Scientist: The target is PleD, a bacterial response regulator, and the chain here may be only one domain of it. The binder is a 64-residue minibinder. Both sequences, before any changes:
Target: MISPTDILHGKVLIVDDLEANTLLLERMLRGAGYVAITSTMNPGEVCALHLKNHYDLILLDLQMPGMDGFHVMEELRTIEPNGYLPVLVITAQPDHKLRALKAGAKDFISKPFDLADVLARVNNMLEVRLLHMEAKNYSKTLEQKIQEVEASRALIVRGN
Starting binder: DKRRRIEAFLQNFRQLVAVFGPDFEEILRGGGEDAEEELRELLKDFIRAVKIFIREFLRLLREQ

Backbone model:
Amino acid sequence: MISPTDILHGKVLIVDDLEANTLLLERMLRGAGYVAITSTMNPGEVCALHLKNHYDLILLDLQMPGMDGFHVMEELRTIEPNGYLPVLVITAQPDHKLRALKAGAKDFISKPFDLADVLARVNNMLEVRLLHMEAKNYSKTLEQKIQEVEASRALIVRGN
Amino acid sequence: DKRRRIEAFLQNFRQLVAVFGPDFEEILRGGGEDAEEELRELLKDFIRAVKIFIREFLRLLREQ
């Protein structure tokens, strides 16, 4: 079971080319108790940051000069092909919502920001991400125990 | 389009002010030995945030 404290320690990356947006989102999240927040105004460094820091949630603005958010999502998918990495898309345009979901986004936030909406969606997506990671870790633990039992059986057969 | 963007920006600014309020109240409620310094630092952060928003708002008003 994922606790509220586990959710608040989830690693969040905020990606938006406007400093006002990153500052507001960071303040909203920190005010609610989230402690592991990184922001960048440079979409070109998103994949490098993710590889280094292993974020649990990425808030991604779709409308950035130089490199659009859909390109960033495709790059992230390349480095997390089997991962359940929640991308929460930020957009001011309703017709981008469907395209973002088809590109792999798990949910979206509309501009202008609403505190309650941002907090609810971040909490829900972090919970789902952390549950996914817990299930993967449980599966690995079971595989290791099965291998230990099989190795013990092999030693018993040979030990005579 | 521009009017909607201005209205959206102003709503984001209202949210900025709203998220700072509880932090000021928490320091005042705590009343610790460092409360005055904590308030001064929070005020500096708030002023910096407001300056960022004003800069971006003025940019928005200049767009065609």
Which part of the target does the binder cover?

Colleague: A largely greasy patch with charges at its edge. One target helix supplies Glu19, Ala20, Asn21, Leu23, Leu24, Arg27 and Met28, with Leu18 in the loop just before it. Beside them lie Ala92, the loop residues Lys111, Pro112, Phe113 and Asp114, and then Leu115. The binder lays two helices over this patch: helix 1 faces mostly Leu24, Met28, Leu115 and the Pro112 loop, while helix 2 faces Glu19, Ala20 and Leu23.

Scientist: How are the changes judged?

Colleague: By computation alone: the structures are modelled, and the effect of each change is inferred from how well a structure prediction model rates the interface. Nothing is measured, so real binding remains unknown. Each candidate is compared with the running best, which at first is the starting binder.

Scientist: Begin with Asp45 to Glu, in helix 2. The charge stays and the side chain grows by one carbon. What happens?

Colleague: The change is predicted to be neutral, so the running best stays as it is. Asp45 sits at the edge of the interface, just within reach of the target's Arg27. Glu45 forms a salt bridge with Arg27, yet predicted binding doesn't improve. Perhaps a charge pair at this edge adds little.

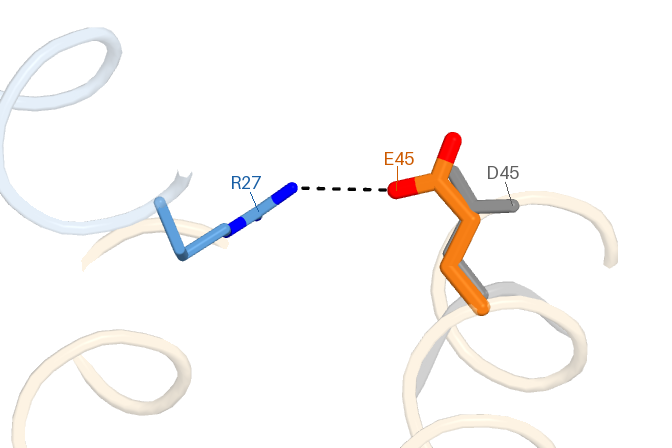
Close-up of Asp45 to Glu, with the old side chain in gray, the new one in orange and the target's Arg27 in blue. These views use one predicted model apiece and draw its polar contacts as dashes; some don't hold up in repeat predictions, and the text doesn't count them.

Scientist: Now Phe20 to Arg, in helix 1: an aromatic ring gives way to a long, positively charged chain.

Colleague: This one is predicted to be deleterious, and Phe20 stays. Phe20 lies against the target's Arg27. The model settles on no reliable placement for the Arg20 candidate, so its contacts can't be read. A likely reason is that a second positive charge is unwelcome beside Arg27.

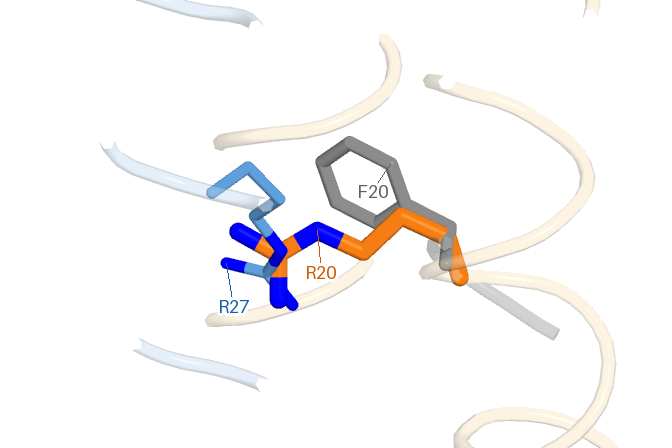
Close-up of Phe20 to Arg, the variant laid onto the earlier design's pose, with the target's Arg27.

Scientist: What about Ile52 to Thr in helix 2? That is smaller and more polar.

Colleague: It underperforms the running best in silico and is dropped. Ile52 rests on the target's Glu19 and Ala20, offering a purely nonpolar surface. With Thr52, the model no longer gives a trustworthy pose. Thr's hydroxyl and smaller greasy surface probably suit this spot less well.

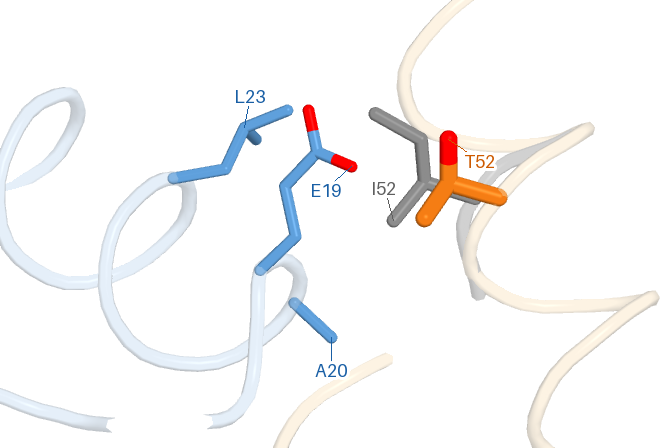
Close-up of Ile52 to Thr, the variant laid onto the earlier design's pose, with the target's Glu19, Ala20 and Leu23.

Scientist: Next, Glu56 to Lys, also in helix 2, which reverses the charge.

Colleague: Predicted binding is reduced, so Glu56 is kept. Its side chain touches the target's Leu18 and Ala20 and hydrogen-bonds to the backbone of Glu19 and Ala20. The Lys56 candidate has no dependable pose. Lys can't accept hydrogen bonds as a carboxylate does, which may be why an opposite charge near Glu19 doesn't rescue it.

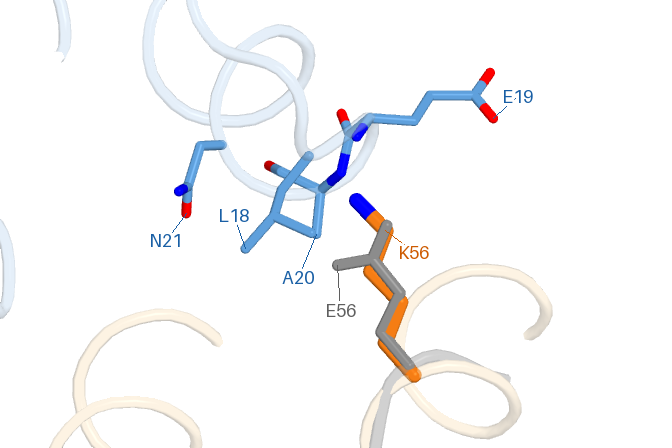
Close-up of Glu56 to Lys, the variant laid onto the earlier design's pose, with the target's Leu18, Glu19, Ala20 and Asn21.

Scientist: Back in helix 1, Val19 to Gln: longer, and polar at its tip.

Colleague: A predicted loss, and Val19 remains. It sits among the target's Arg27, Met28 and Leu115. The model is unsure where the Gln19 candidate binds, so no new contacts can be claimed. The simplest inference is that a polar amide fits poorly next to Met28 and Leu115.

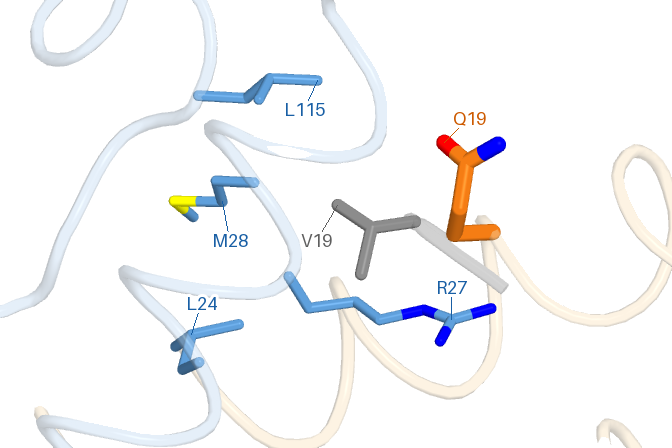
Close-up of Val19 to Gln, the variant laid onto the earlier design's pose, with the target's Leu24, Arg27, Met28 and Leu115.

Scientist: And Leu16 to Phe, in the same helix? Both are nonpolar, but Phe is bulkier and aromatic.

Colleague: In silico it does worse than the running best, which keeps Leu16. That leucine presses against the target's Leu24. The Phe16 candidate isn't placed with confidence. Since both side chains are greasy, size or shape is the likelier problem.

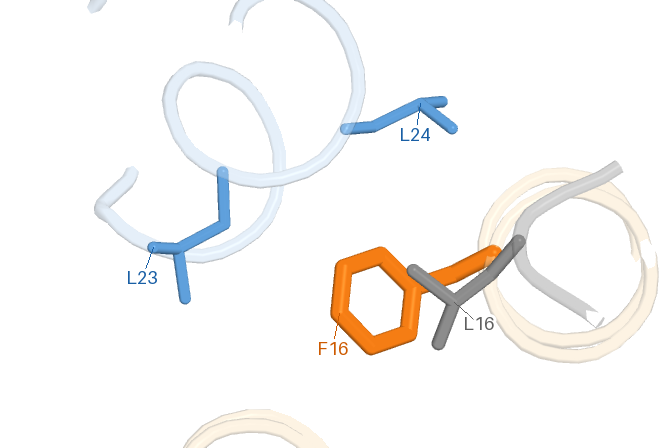
Close-up of Leu16 to Phe, with the target's Leu23 and Leu24.

Scientist: Then Gln15 to Met, one position earlier: similar length, but the amide is gone.

Colleague: This change is predicted to be advantageous, and Met15 joins the running best. Gln15 touches the target's Leu24 and Met28 and hydrogen-bonds to the backbone of Leu115. Met15 gives up that hydrogen bond, keeps both contacts and adds Asp114 and Leu115. Greasy contact seems to be worth more here than the lost bond.

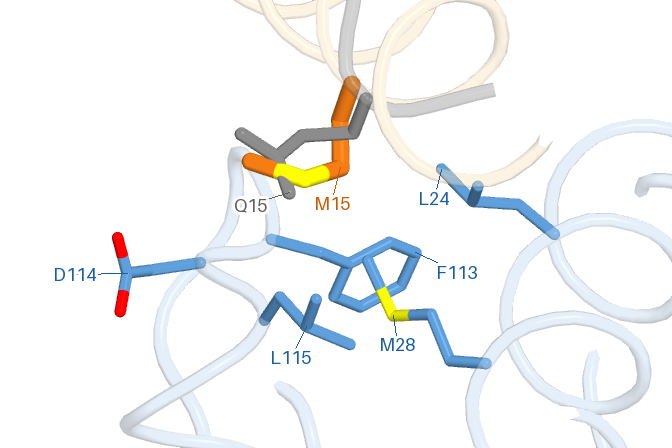
Close-up of Gln15 to Met, with the target's Leu24, Met28, Phe113, Asp114 and Leu115.

Scientist: With Met15 in place, try Asn12 to Phe, which swaps a small polar side chain for a large aromatic one.

Colleague: The predicted loss is large, and Asn12 stays. In the running best, Asn12 touches the target's Leu24, Pro112 and Phe113, and hydrogen-bonds to Asn21 and to the backbone of Phe113. The Phe12 candidate has no reliable pose. Phe's side chain can't make those hydrogen bonds, and its bulk may add to the trouble.

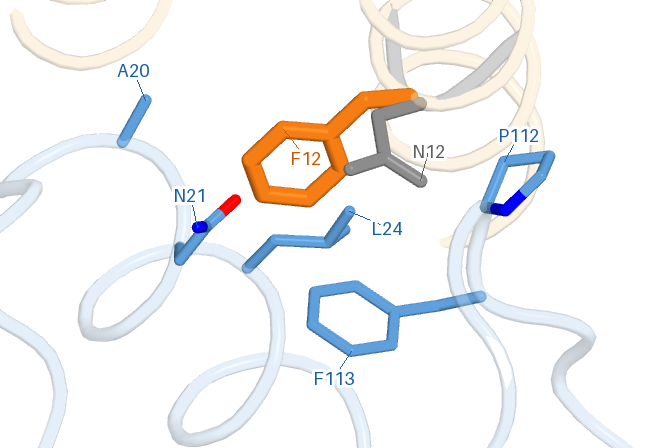
Close-up of Asn12 to Phe, the variant laid onto the earlier design's pose, with the target's Ala20, Asn21, Leu24, Pro112 and Phe113.

Scientist: Ala8 to Ile comes next, near the start of helix 1. The side chain stays nonpolar but gets much larger.

Colleague: It outperforms the running best in silico by a wide margin, so Ile8 is carried forward alongside Met15. Ala8 reaches only the target's Pro112. Ile8 keeps that contact and adds Lys111. The gain plausibly comes from the extra nonpolar surface set against this loop.

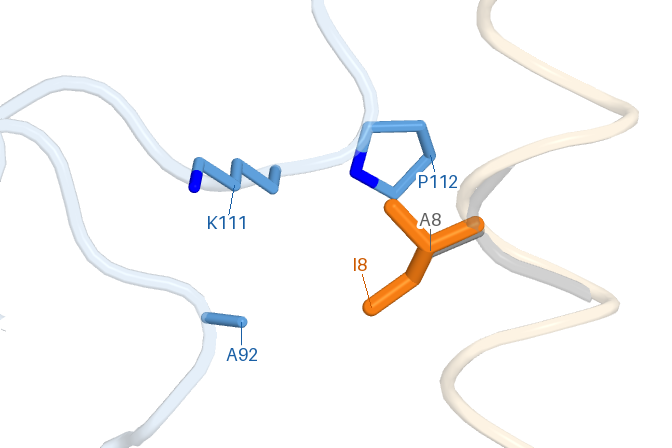
Close-up of Ala8 to Ile, with the target's Ala92, Lys111 and Pro112.

Scientist: Return to position 52 with Ile52 to Val, which trims one carbon and stays nonpolar.

Colleague: It is predicted to be tolerated, with no real difference, and the running best keeps Ile52. Val52 still touches the target's Glu19 and Ala20 and picks up Leu23, while the binder's Ala49 loses its own contact with Leu23. That exchange may explain the level result. Unlike Thr52, Val52 preserves the nonpolar character.

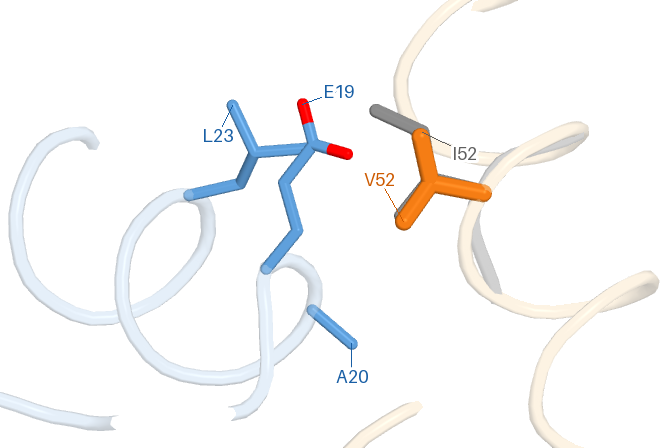
Close-up of Ile52 to Val, with the target's Glu19, Ala20 and Leu23.

Scientist: Position 12 again: Asn12 to Gln. It has the same amide, one carbon further out.

Colleague: Predicted binding is reduced, and Asn12 remains. Gln12 still touches the target's Leu24, Pro112 and Phe113. It forms a hydrogen bond to Asn21 but loses the one to the backbone of Phe113. That lost bond is a reasonable suspect, and Phe12 could not make it either.

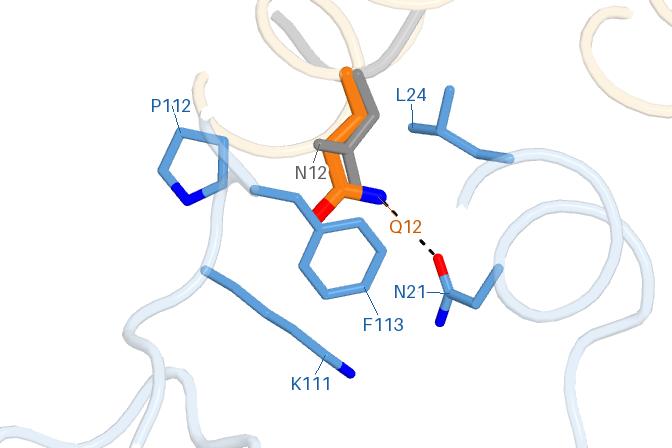
Close-up of Asn12 to Gln, with the target's Asn21, Leu24, Lys111, Pro112 and Phe113.

Scientist: Consider Leu42 to Ile in helix 2, a same-sized side chain with its branch moved closer to the backbone.

Colleague: It is predicted to be damaging, so Leu42 is retained. The contacts don't show why: both Leu42 and Ile42 make only marginal contact with the target's Arg27.

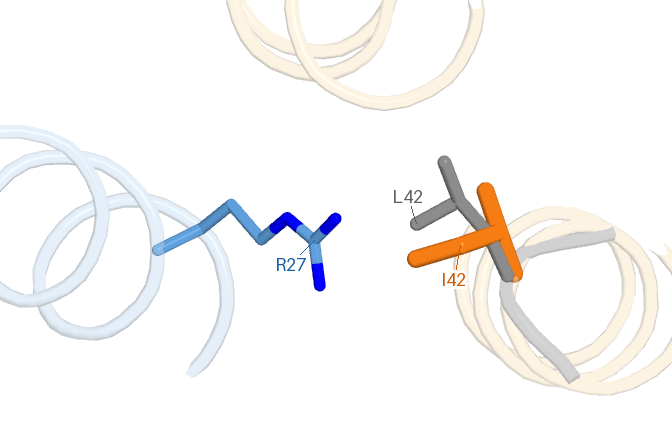
Close-up of Leu42 to Ile, with the target's Arg27.

Scientist: Another at position 52: Ile52 to Gln, longer and polar.

Colleague: A large predicted loss, and Ile52 stays. The running best has Ile52 against the target's Glu19 and Ala20, whereas the Gln52 candidate has no convincing pose. Together with Thr52 and Val52, this suggests that the position accepts nonpolar side chains and resists polar ones.

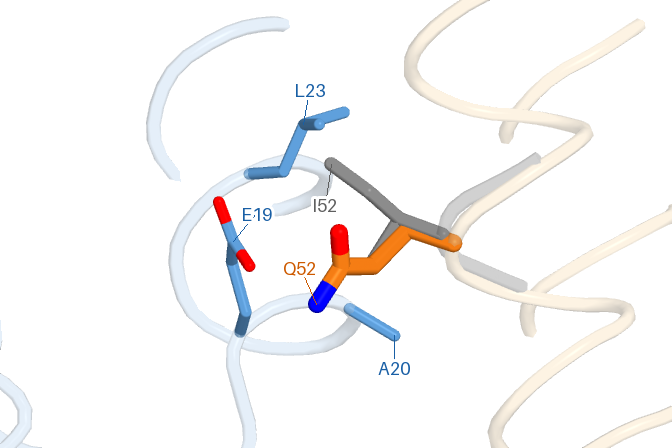
Close-up of Ile52 to Gln, the variant laid onto the earlier design's pose, with the target's Glu19, Ala20 and Leu23.

Scientist: And Glu56 to Arg, the other common positive side chain at that position?

Colleague: It falls far below the running best in silico, and Glu56 is kept. Glu56 hydrogen-bonds to the backbone of the target's Glu19 and Ala20 even though its charge lies close to that of Glu19. The Arg56 candidate isn't confidently placed. As with Lys56, losing the carboxylate's hydrogen bonds probably outweighs any relief from the like charges.

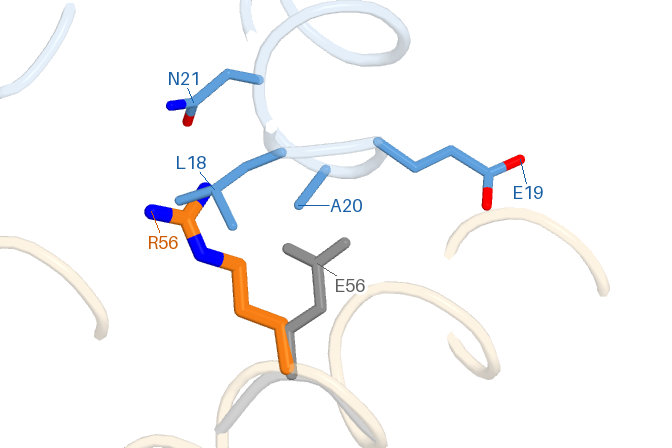
Close-up of Glu56 to Arg, the variant laid onto the earlier design's pose, with the target's Leu18, Glu19, Ala20 and Asn21.

Scientist: Ala49 to Ile, in the middle of helix 2: small nonpolar to larger nonpolar.

Colleague: The change is predicted to be beneficial, and Ile49 joins Ile8 and Met15 in the running best. Both Ala49 and Ile49 touch the target's Leu23. Around it, Asp45 now forms a salt bridge with Arg27 and Ile52 gains Leu23, while Phe53 loses Leu24. A larger greasy side chain facing Leu23 is a plausible cause, though these shifts may contribute.

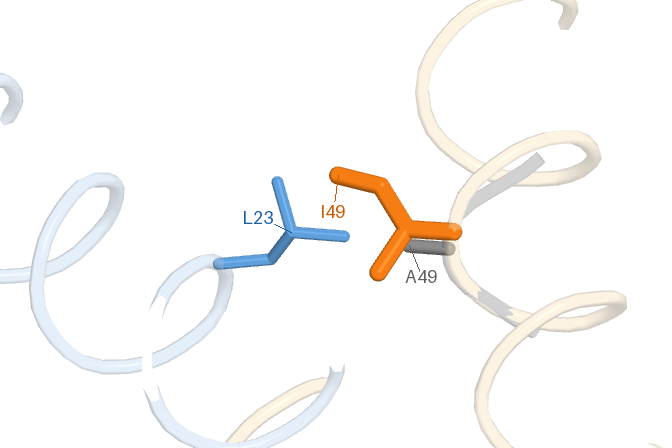
Close-up of Ala49 to Ile, with the target's Leu23.

Scientist: Val19 to Ile, then, which adds one carbon to the side chain.

Colleague: Predicted binding is unchanged, and the running best keeps Val19. Ile19 holds on to the target's Met28 and Leu115 but drops Arg27, and the binder's Met15 loses Leu24. Ile is as nonpolar as Val, which may be why it is tolerated where Gln19 is not.

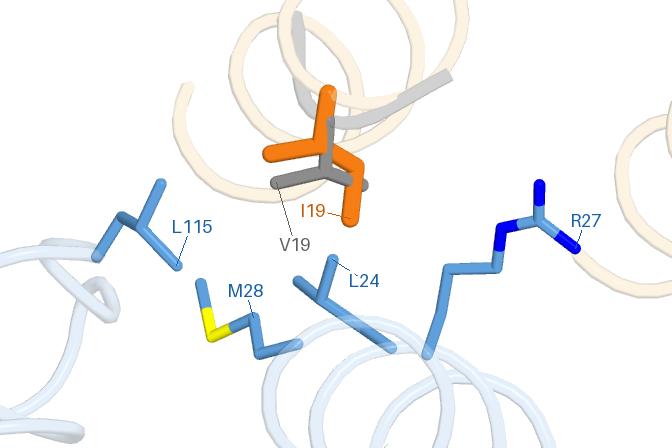
Close-up of Val19 to Ile, with the target's Leu24, Arg27, Met28 and Leu115.

Scientist: Asp45 to Glu once more, now that the surroundings differ?

Colleague: Neutral again by prediction, and Asp45 stays. This time Asp45 holds the salt bridge with the target's Arg27, and Glu45 barely reaches it. The pairing appears in one candidate and fades in the other without shifting the prediction either time, so it seems to matter little.

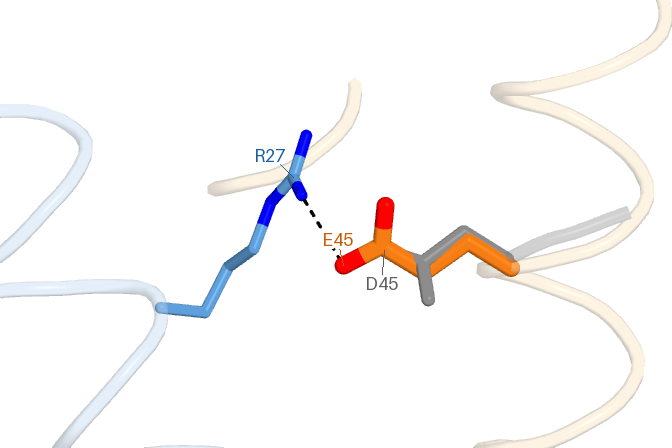
Close-up of Asp45 to Glu in the later design, with the target's Arg27.

Scientist: Pro22 to Leu, towards the end of helix 1?

Colleague: This is predicted to make no real difference, so Pro22 remains. Pro22 has no steady contact with the target, and Leu22 only grazes Leu115. So slight a contact plausibly leaves the prediction where it was.

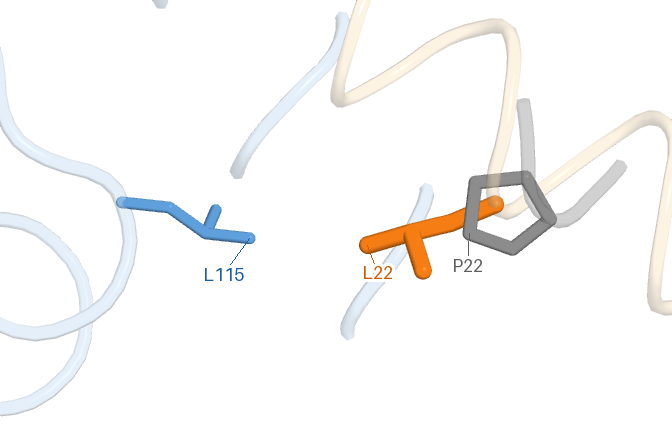
Close-up of Pro22 to Leu, with the target's Leu115.

Scientist: Which design stands as the overall best, then?

Colleague: The one carrying Gln15 to Met, Ala8 to Ile and Ala49 to Ile. It is predicted to be far better than the starting binder, and its modelled interface is confident.
Final binder: DKRRRIEIFLQNFRMLVAVFGPDFEEILRGGGEDAEEELRELLKDFIRIVKIFIREFLRLLREQ

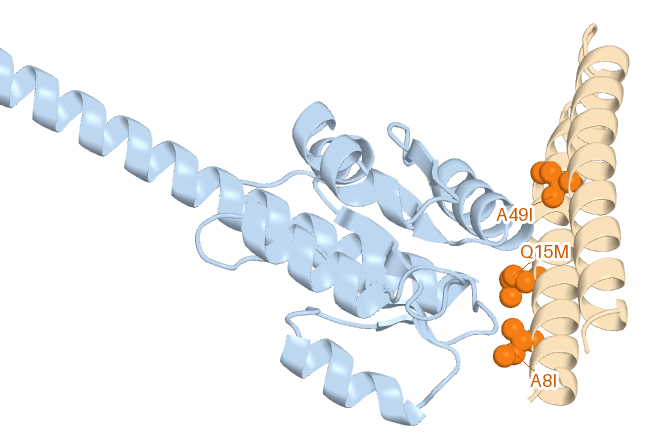
The whole final complex, with the target in pale blue, the binder in pale orange and the side chains that differ from the start as orange spheres.

Scientist: What does this target want from a binder?

Colleague: The predictions favor nonpolar side chains over its greasy patch, with a few well-placed polar ones. In helix 1, position 8 favors Ile over Ala against Pro112 and Lys111, and position 15 favors Met over Gln among Leu24, Met28 and Leu115. Position 19 accepts Val or Ile but not Gln. Leu is preferred to Phe at 16, and Phe to Arg at 20, each on the strength of a single comparison.

In helix 2, position 49 favors Ile over Ala near Leu23, though neighboring contacts shift too. Position 52 accepts Ile or Val and disfavors Thr and Gln. Leu42 is preferred to Ile for reasons the contacts don't reveal.

Scientist: And the polar positions?

Colleague: Two stand out. Asn12 beats both Phe and Gln, probably through its hydrogen bond to the backbone of Phe113. Glu56 beats Lys and Arg, probably through its hydrogen bonds to the backbone of Glu19 and Ala20. Position 45 takes Asp or Glu equally well, and position 22 tolerates Pro or Leu. Gln11, Asp23, Phe53 and Arg55 also touch the target, but no change tests them.

So the predictions advise against polar side chains at 19 and 52, positive charge at 20 and 56, and an aromatic ring at 12 or 16. They also suggest that a new contact is no guarantee of a gain: the salt bridge to Arg27 comes and goes without a predicted effect.